# Reworking a nanobody against Hfq

The target is the RNA chaperone Hfq from Caballeronia.

Target sequence: MSGNPNDIQANFLEALVREQKIVWVFLVNGIKLTGQLMSFDQYVLALQSPTGVQVVYKSAVSTVSESHAIVKPRTKERPSRDAA

Starting nanobody, numbered sequentially along the chain: QVQLVESGGGLVQAGGSLRLSCAASGRTSGPLFVGWFRQAPGKEREFVAVVIGSAGRTDYAHSVKGRFTISRDNAKNTVYLQMNSLKPEDTAVYYCAVILDLERPLDAGYWGQGTQVTVSS

All structures and binding changes here are computed predictions, not measurements.

## CDR1 and CDR2 beside Hfq Q36 and Q48

Trial 1 makes T28→Y and S29→H in the binder's CDR1, where neither original residue keeps contact with Hfq. The prediction for this pair is favorable. Y28 stays clear of the target, H29 only grazes Hfq M38 and Q48, and binder F33 loses its contact with Hfq T34, so the contacts don't explain the gain. Both replacements enter the reference, the best design so far, on which each new trial builds.

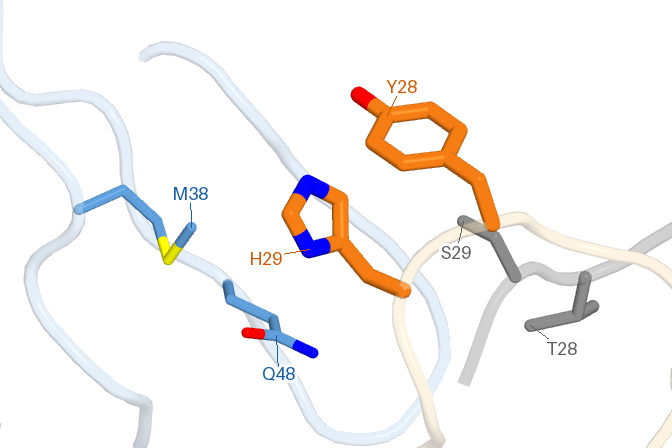
T28→Y and S29→H with Hfq M38 and Q48, showing old side chains in gray, new ones in orange and target residues in blue. The close-ups each come from a single predicted structure, whose polar contacts are dashed; the text goes by what most predictions agree on, which may be fewer bonds.

Trial 2 makes S54→F in CDR2. The serine hydrogen-bonds to Hfq Q20 and Q36, with a further backbone bond to Q36. Predicted engagement of the target intensifies greatly. F54 keeps that backbone bond and lies against Hfq Q36 and Q48. Glutamines offer methylenes and flat amides as packing surfaces, so a broad ring may gain more here than the hydroxyl did. F54 joins the reference.

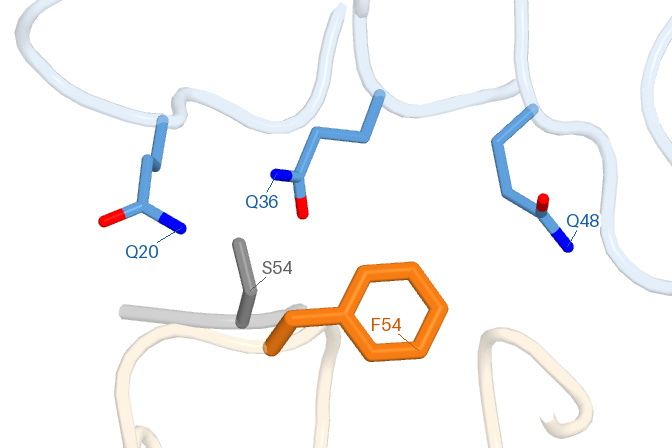
S54→F with Hfq Q20, Q36 and Q48.

Trial 3 pairs F54→P, removing that ring, with R104→H in CDR3, where the arginine brushes Hfq T75 and E77. In the modelled complex, the variant binds far less favorably than the reference. P54 contacts Hfq Q20 and Q36 but loses the Q48 packing and the backbone bond, while H104 meets Hfq R78. Proline's short reach and constrained backbone are plausible causes, though untested alone.

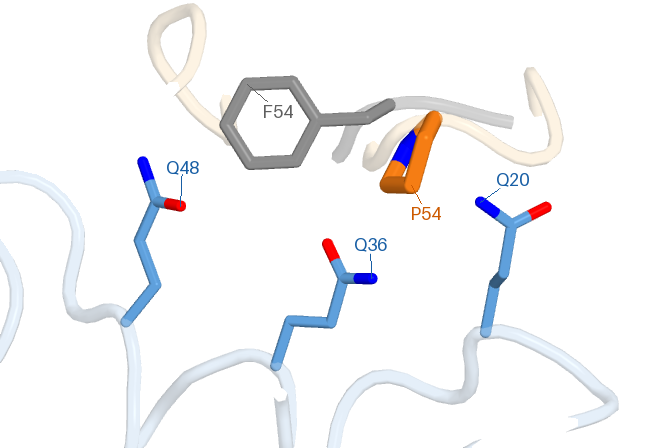
F54→P with Hfq Q20, Q36 and Q48.

Trial 4 combines A55→G, R104→I and Y110→H. A55 rests on Hfq Q20, R104 brushes Hfq T75 and E77, and Y110 grazes Hfq T51. Here's what the trio does: it raises predicted affinity. G55 now only skims Hfq Q20, and I104 and H110 have no lasting contacts, but the binder's F54 backbone gains a hydrogen bond to Q20. Glycine may let the loop settle, and dropping an arginine near Hfq's basic tail may also help. All three are carried forward, with no way to divide the credit.

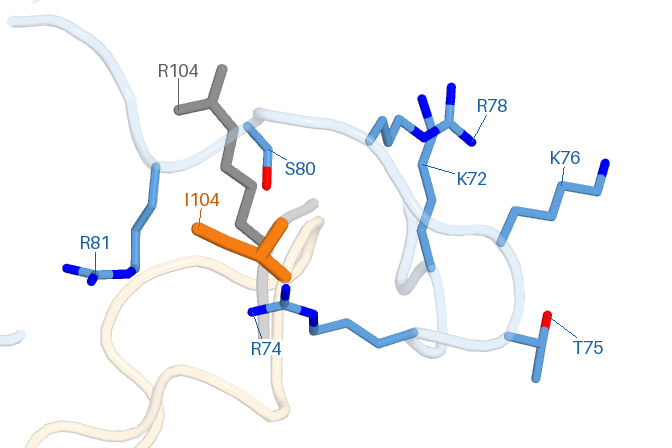
R104→I with Hfq K72, R74, T75, K76, R78, S80 and R81.

## Around Hfq I22, P50 and V71

Trial 5 makes G53→N, D59→E and L106→I. G53 lightly touches Hfq I22 and Q36, D59 sits against Hfq V71, and L106 against Hfq R74. With these, the binder is predicted to end up binding far worse. No reliable pose emerges, so crowding where the glycine sat is only a guess.

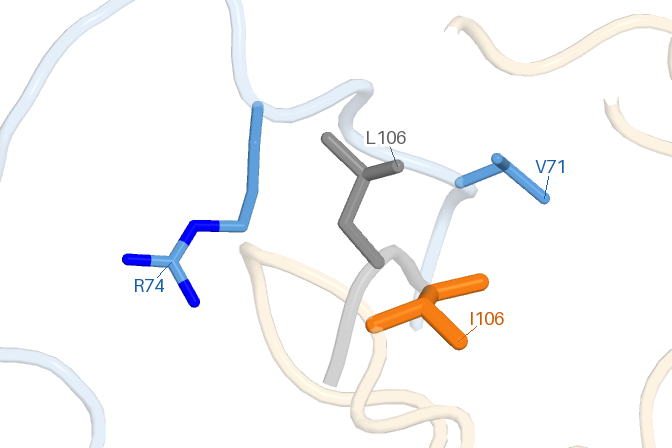
L106→I overlaid on the reference pose, with Hfq V71 and R74.

Trial 6 makes L32→A and L106→Q. L32 nestles among Hfq I22, G35, S49 and P50, while L106 leans on Hfq R74. The computed effect is strongly unfavorable. A32 scarcely reaches Hfq Q48, S49 and P50, whereas Q106 contacts Hfq P73 and R74 and hydrogen-bonds to the R74 backbone. Since position 106 gains contacts, losing leucine's hydrophobic bulk at 32 is the likelier cause.

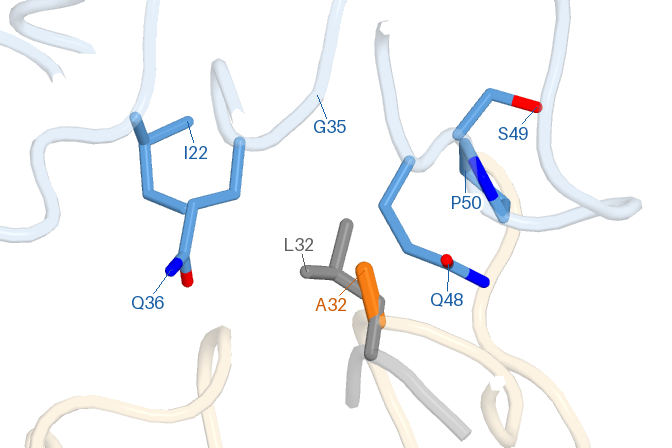
L32→A with Hfq I22, G35, Q36, Q48, S49 and P50.

Trial 7 combines I52→Y, F54→L and H110→Y. I52 contacts Hfq I22, F54 covers Hfq Q36 and Q48, and H110 has no regular partner. Modelled engagement wanes sharply. Y52 leaves Hfq I22 for I70 and a hydrogen bond to the V71 backbone. L54 trades Hfq Q48 for M38 and loses the backbone bond to Q20, while Y110 grazes Hfq T51. The new contacts apparently cannot repay those lost.

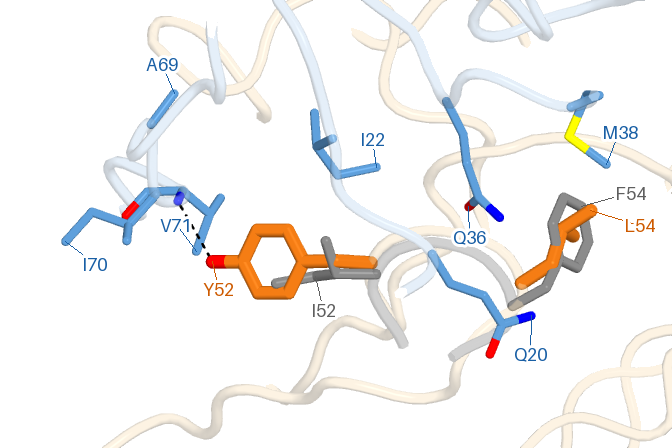
I52→Y and F54→L with Hfq Q20, I22, Q36, M38, I70 and V71.

Trial 8 makes G30→Q, at a residue whose backbone hydrogen-bonds to Hfq Q48. In the modelled complex, the variant binds about as favorably as the reference. Q30 keeps the same bond and adds nothing, suggesting that the main chain does the work here. The reference retains glycine.

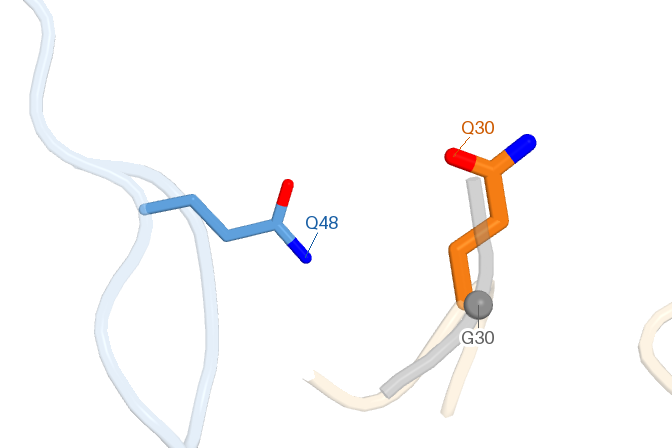
G30→Q with Hfq Q48.

Trial 9 makes G55→K, R57→S and E103→Q. G55 skims Hfq Q20, R57 skims Hfq A69, and E103 lies against Hfq A69 and K72. This set lowers predicted affinity greatly. The binder's placement is uncertain, but lysine may hinder the CDR2 turn, and glutamine removes a negative charge beside a target lysine.

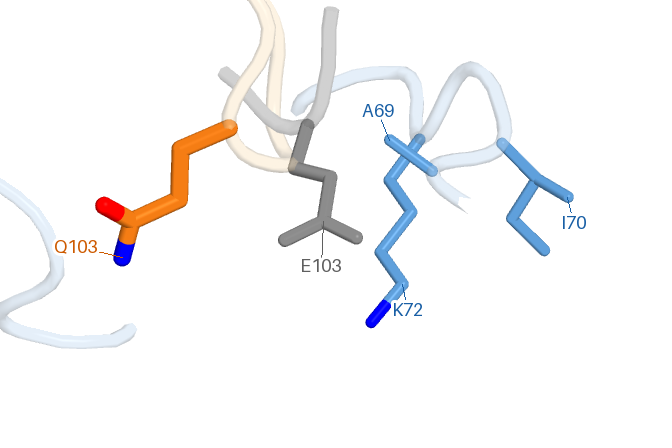
E103→Q overlaid on the reference pose, with Hfq A69, I70 and K72.

Trial 10 makes H29→Q, L32→T and I52→W. H29 grazes Hfq M38 and Q48, while L32 and I52 both press on Hfq I22. As for this combination, the binder is expected to bind far worse. There is no dependable pose to inspect, though a smaller polar residue and a much larger ring could both spoil the fit around Hfq I22.

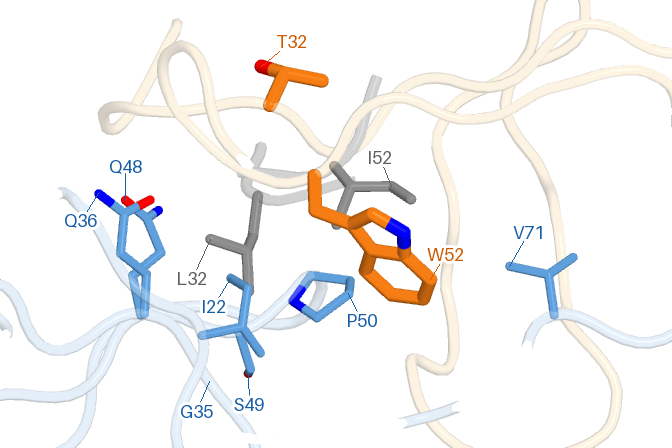
L32→T and I52→W with Hfq I22, G35, S49, P50 and V71.

Trial 11 makes I52→Y, G55→S and E103→D, changing the binder residues next to Hfq I22, Q20 and the A69/K72 pair, respectively. The prediction is very unfavorable. The complex is too uncertain to assign contacts. Tyrosine may again abandon Hfq I22, and aspartate keeps glutamate's charge but has less reach.

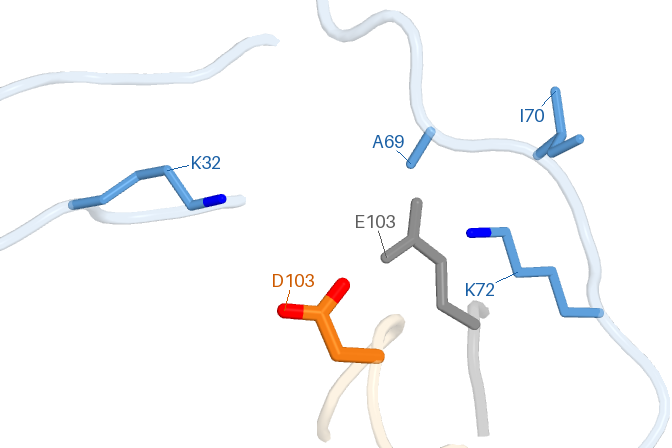
E103→D overlaid on the reference pose, with Hfq K32, A69, I70 and K72.

## CDR3 and the CDR2 turn

Trial 12 makes R57→Q, L102→F and I104→L. R57 skims Hfq A69 and I104 has no stable contact, while L102 sits on Hfq V71 and shares a main-chain hydrogen bond with K72. Predicted engagement wanes steeply. The pose shifts, F102 trades both interactions for contact with Hfq A69, and Q57 and L104 find no partner. Binder I52 also leaves Hfq I22, so the ring may be displacing the whole interface.

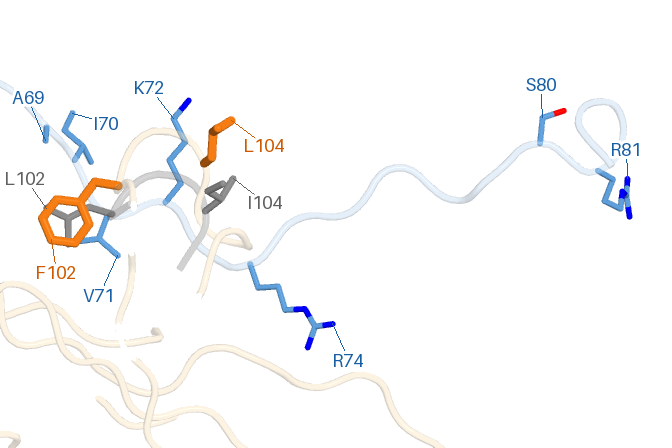
L102→F and I104→L with Hfq A69, I70, V71, K72 and R74.

Trial 13 makes F54→Y, G55→A and L106→R. F54 covers Hfq Q36 and Q48, G55 skims Hfq Q20, and L106 meets Hfq R74. As modelled, the variant binds far less favorably than the reference, and its position is unresolved. Earlier designs accommodated A55, so suspicion falls more on the added hydroxyl or on putting arginine against arginine.

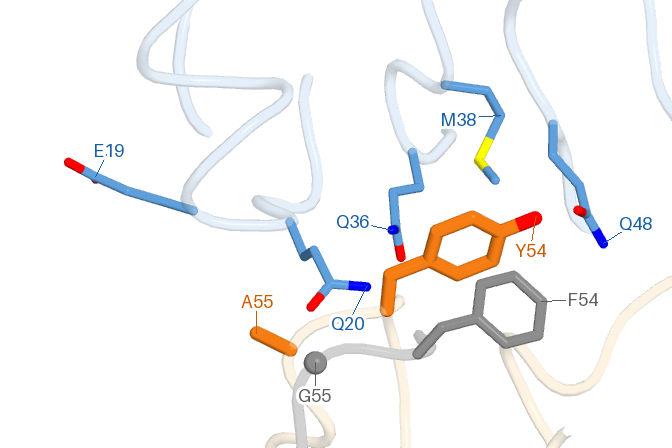
F54→Y and G55→A overlaid on the reference pose, with Hfq E19, Q20, Q36, M38 and Q48.

Trial 14 makes G55→D, L100→G and D107→E. G55 lightly touches Hfq Q20, L100 brushes Hfq P50 and T51, and D107 has no persistent contact. Here's what these replacements do: they cut computed affinity sharply. No trustworthy pose results, and such faint original contacts don't explain the loss. Altered loop shape is one possibility.

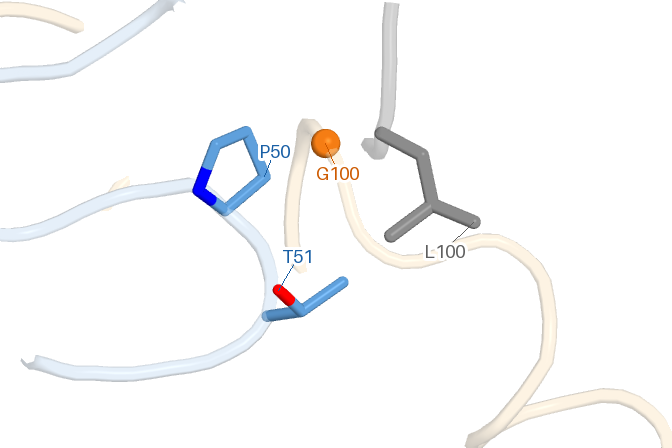
L100→G overlaid on the reference pose, with Hfq P50 and T51.

Trial 15 pairs L102→T with D107→G. L102 holds Hfq V71 and the K72 backbone, while D107 has no regular partner. The binder ends up binding far worse in the prediction, with no well-defined placement. Threonine may cover Hfq V71 poorly, and glycine may loosen CDR3.

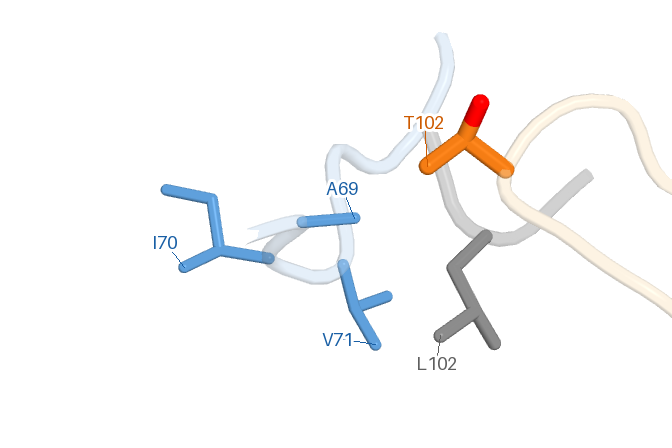
L102→T overlaid on the reference pose, with Hfq A69, I70 and V71.

## CDR1 and its neighbors over the Hfq strands

Trial 16 makes L32→A and I52→H, at two binder residues that share Hfq I22. The predicted effect is strongly unfavorable. H52 still meets Hfq I22, but A32 loses steady contact, the pose moves, and the backbone bonds to Hfq Q48 and Q20 disappear. Together with trial 6, this suggests that L32 helps seat the binder.

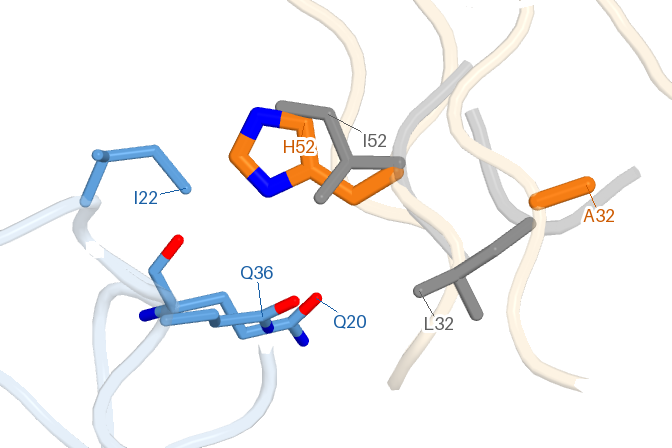
L32→A and I52→H with Hfq Q20, I22 and Q36, the old binder overlaid on the new pose.

Trial 17 makes L32→H, I99→A and I104→A. L32 spans the patch between Hfq I22 and P50, I99 grazes Hfq P50, and I104 has no lasting contact. Computed engagement falls away sharply, leaving no credible pose. A flat, polar histidine may fit leucine's site badly, although trimming CDR3 could contribute.

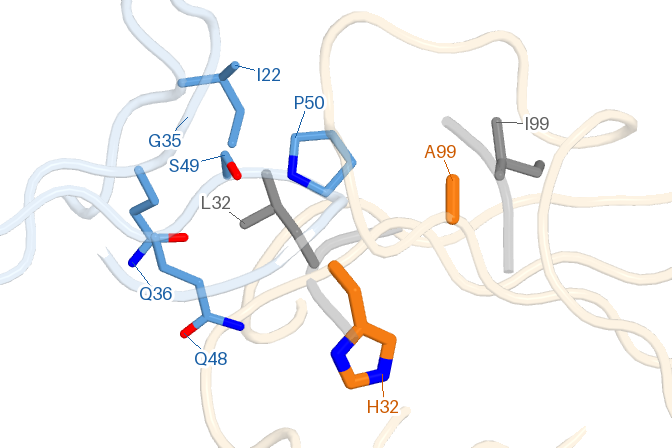
L32→H and I99→A overlaid on the reference pose, with Hfq I22, G35, S49 and P50.

Trial 18 makes H29→S, V34→M and F54→L. H29 grazes Hfq M38 and Q48, V34 stays off the target, and F54 covers Hfq Q36 and Q48. In the modelled complex, the variant binds far less favorably than the reference. S29 brushes Hfq Q48 and M34 remains out of contact. As in trial 7, L54 swaps Hfq Q48 for M38 and lacks the Q20 bond, suggesting that hydrophobicity alone is insufficient here.

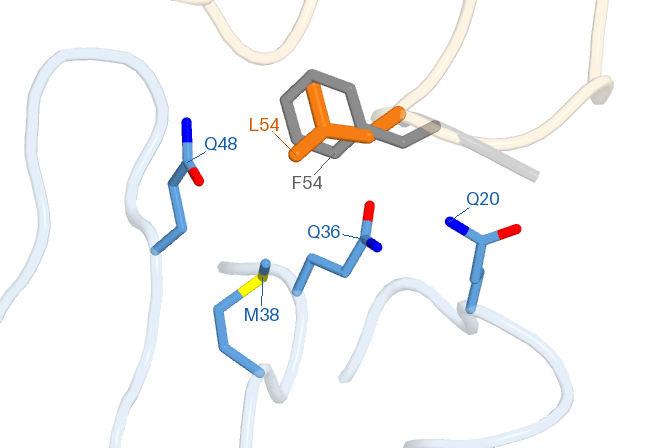
F54→L with Hfq Q20, Q36, M38 and Q48.

## The whole interface

The best design comes from trial 4 and carries T28→Y, S29→H, S54→F, A55→G, R104→I and Y110→H. It is predicted to bind far better than the start, with a confidently modelled interface.

Final sequence: QVQLVESGGGLVQAGGSLRLSCAASGRYHGPLFVGWFRQAPGKEREFVAVVIGFGGRTDYAHSVKGRFTISRDNAKNTVYLQMNSLKPEDTAVYYCAVILDLEIPLDAGHWGQGTQVTVSS

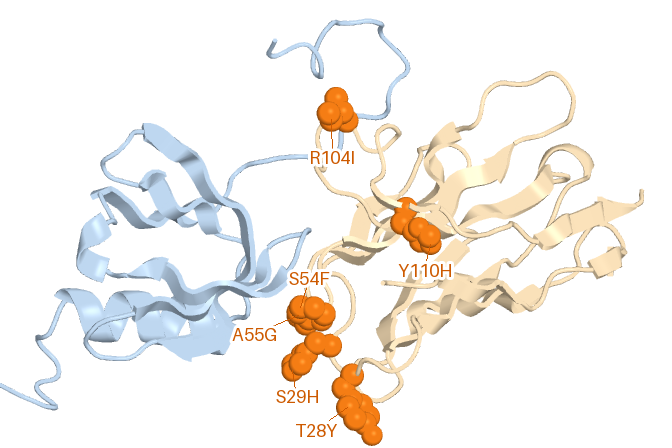
The final complex, with Hfq in pale blue, the binder in pale orange and side chains that differ from the start as orange spheres.

The predictions most clearly favor phenylalanine at binder position 54, against Hfq Q36 and Q48, the only gain traced to a single replacement. The other preferences are inferred from combined replacements. They point to a flexible glycine at 55 and medium-sized aliphatic side chains elsewhere: L32 between Hfq I22 and P50, I52 on Hfq I22, L102 on Hfq V71 and, less certainly, L106 on Hfq R74. Glutamate at 103 appears to suit Hfq K72. Binder F33, F47 and P105 also supply packing but are never varied.

The favored design keeps backbone hydrogen bonds from binder position 30 to Hfq Q48, from 54 to Hfq Q20 and Q36, and from 102 to Hfq K72. The predictions argue against small or polar residues at 32, rings at 52, and either phenylalanine or threonine at 102. At 54, they give no support to proline, leucine or even tyrosine as a substitute for phenylalanine.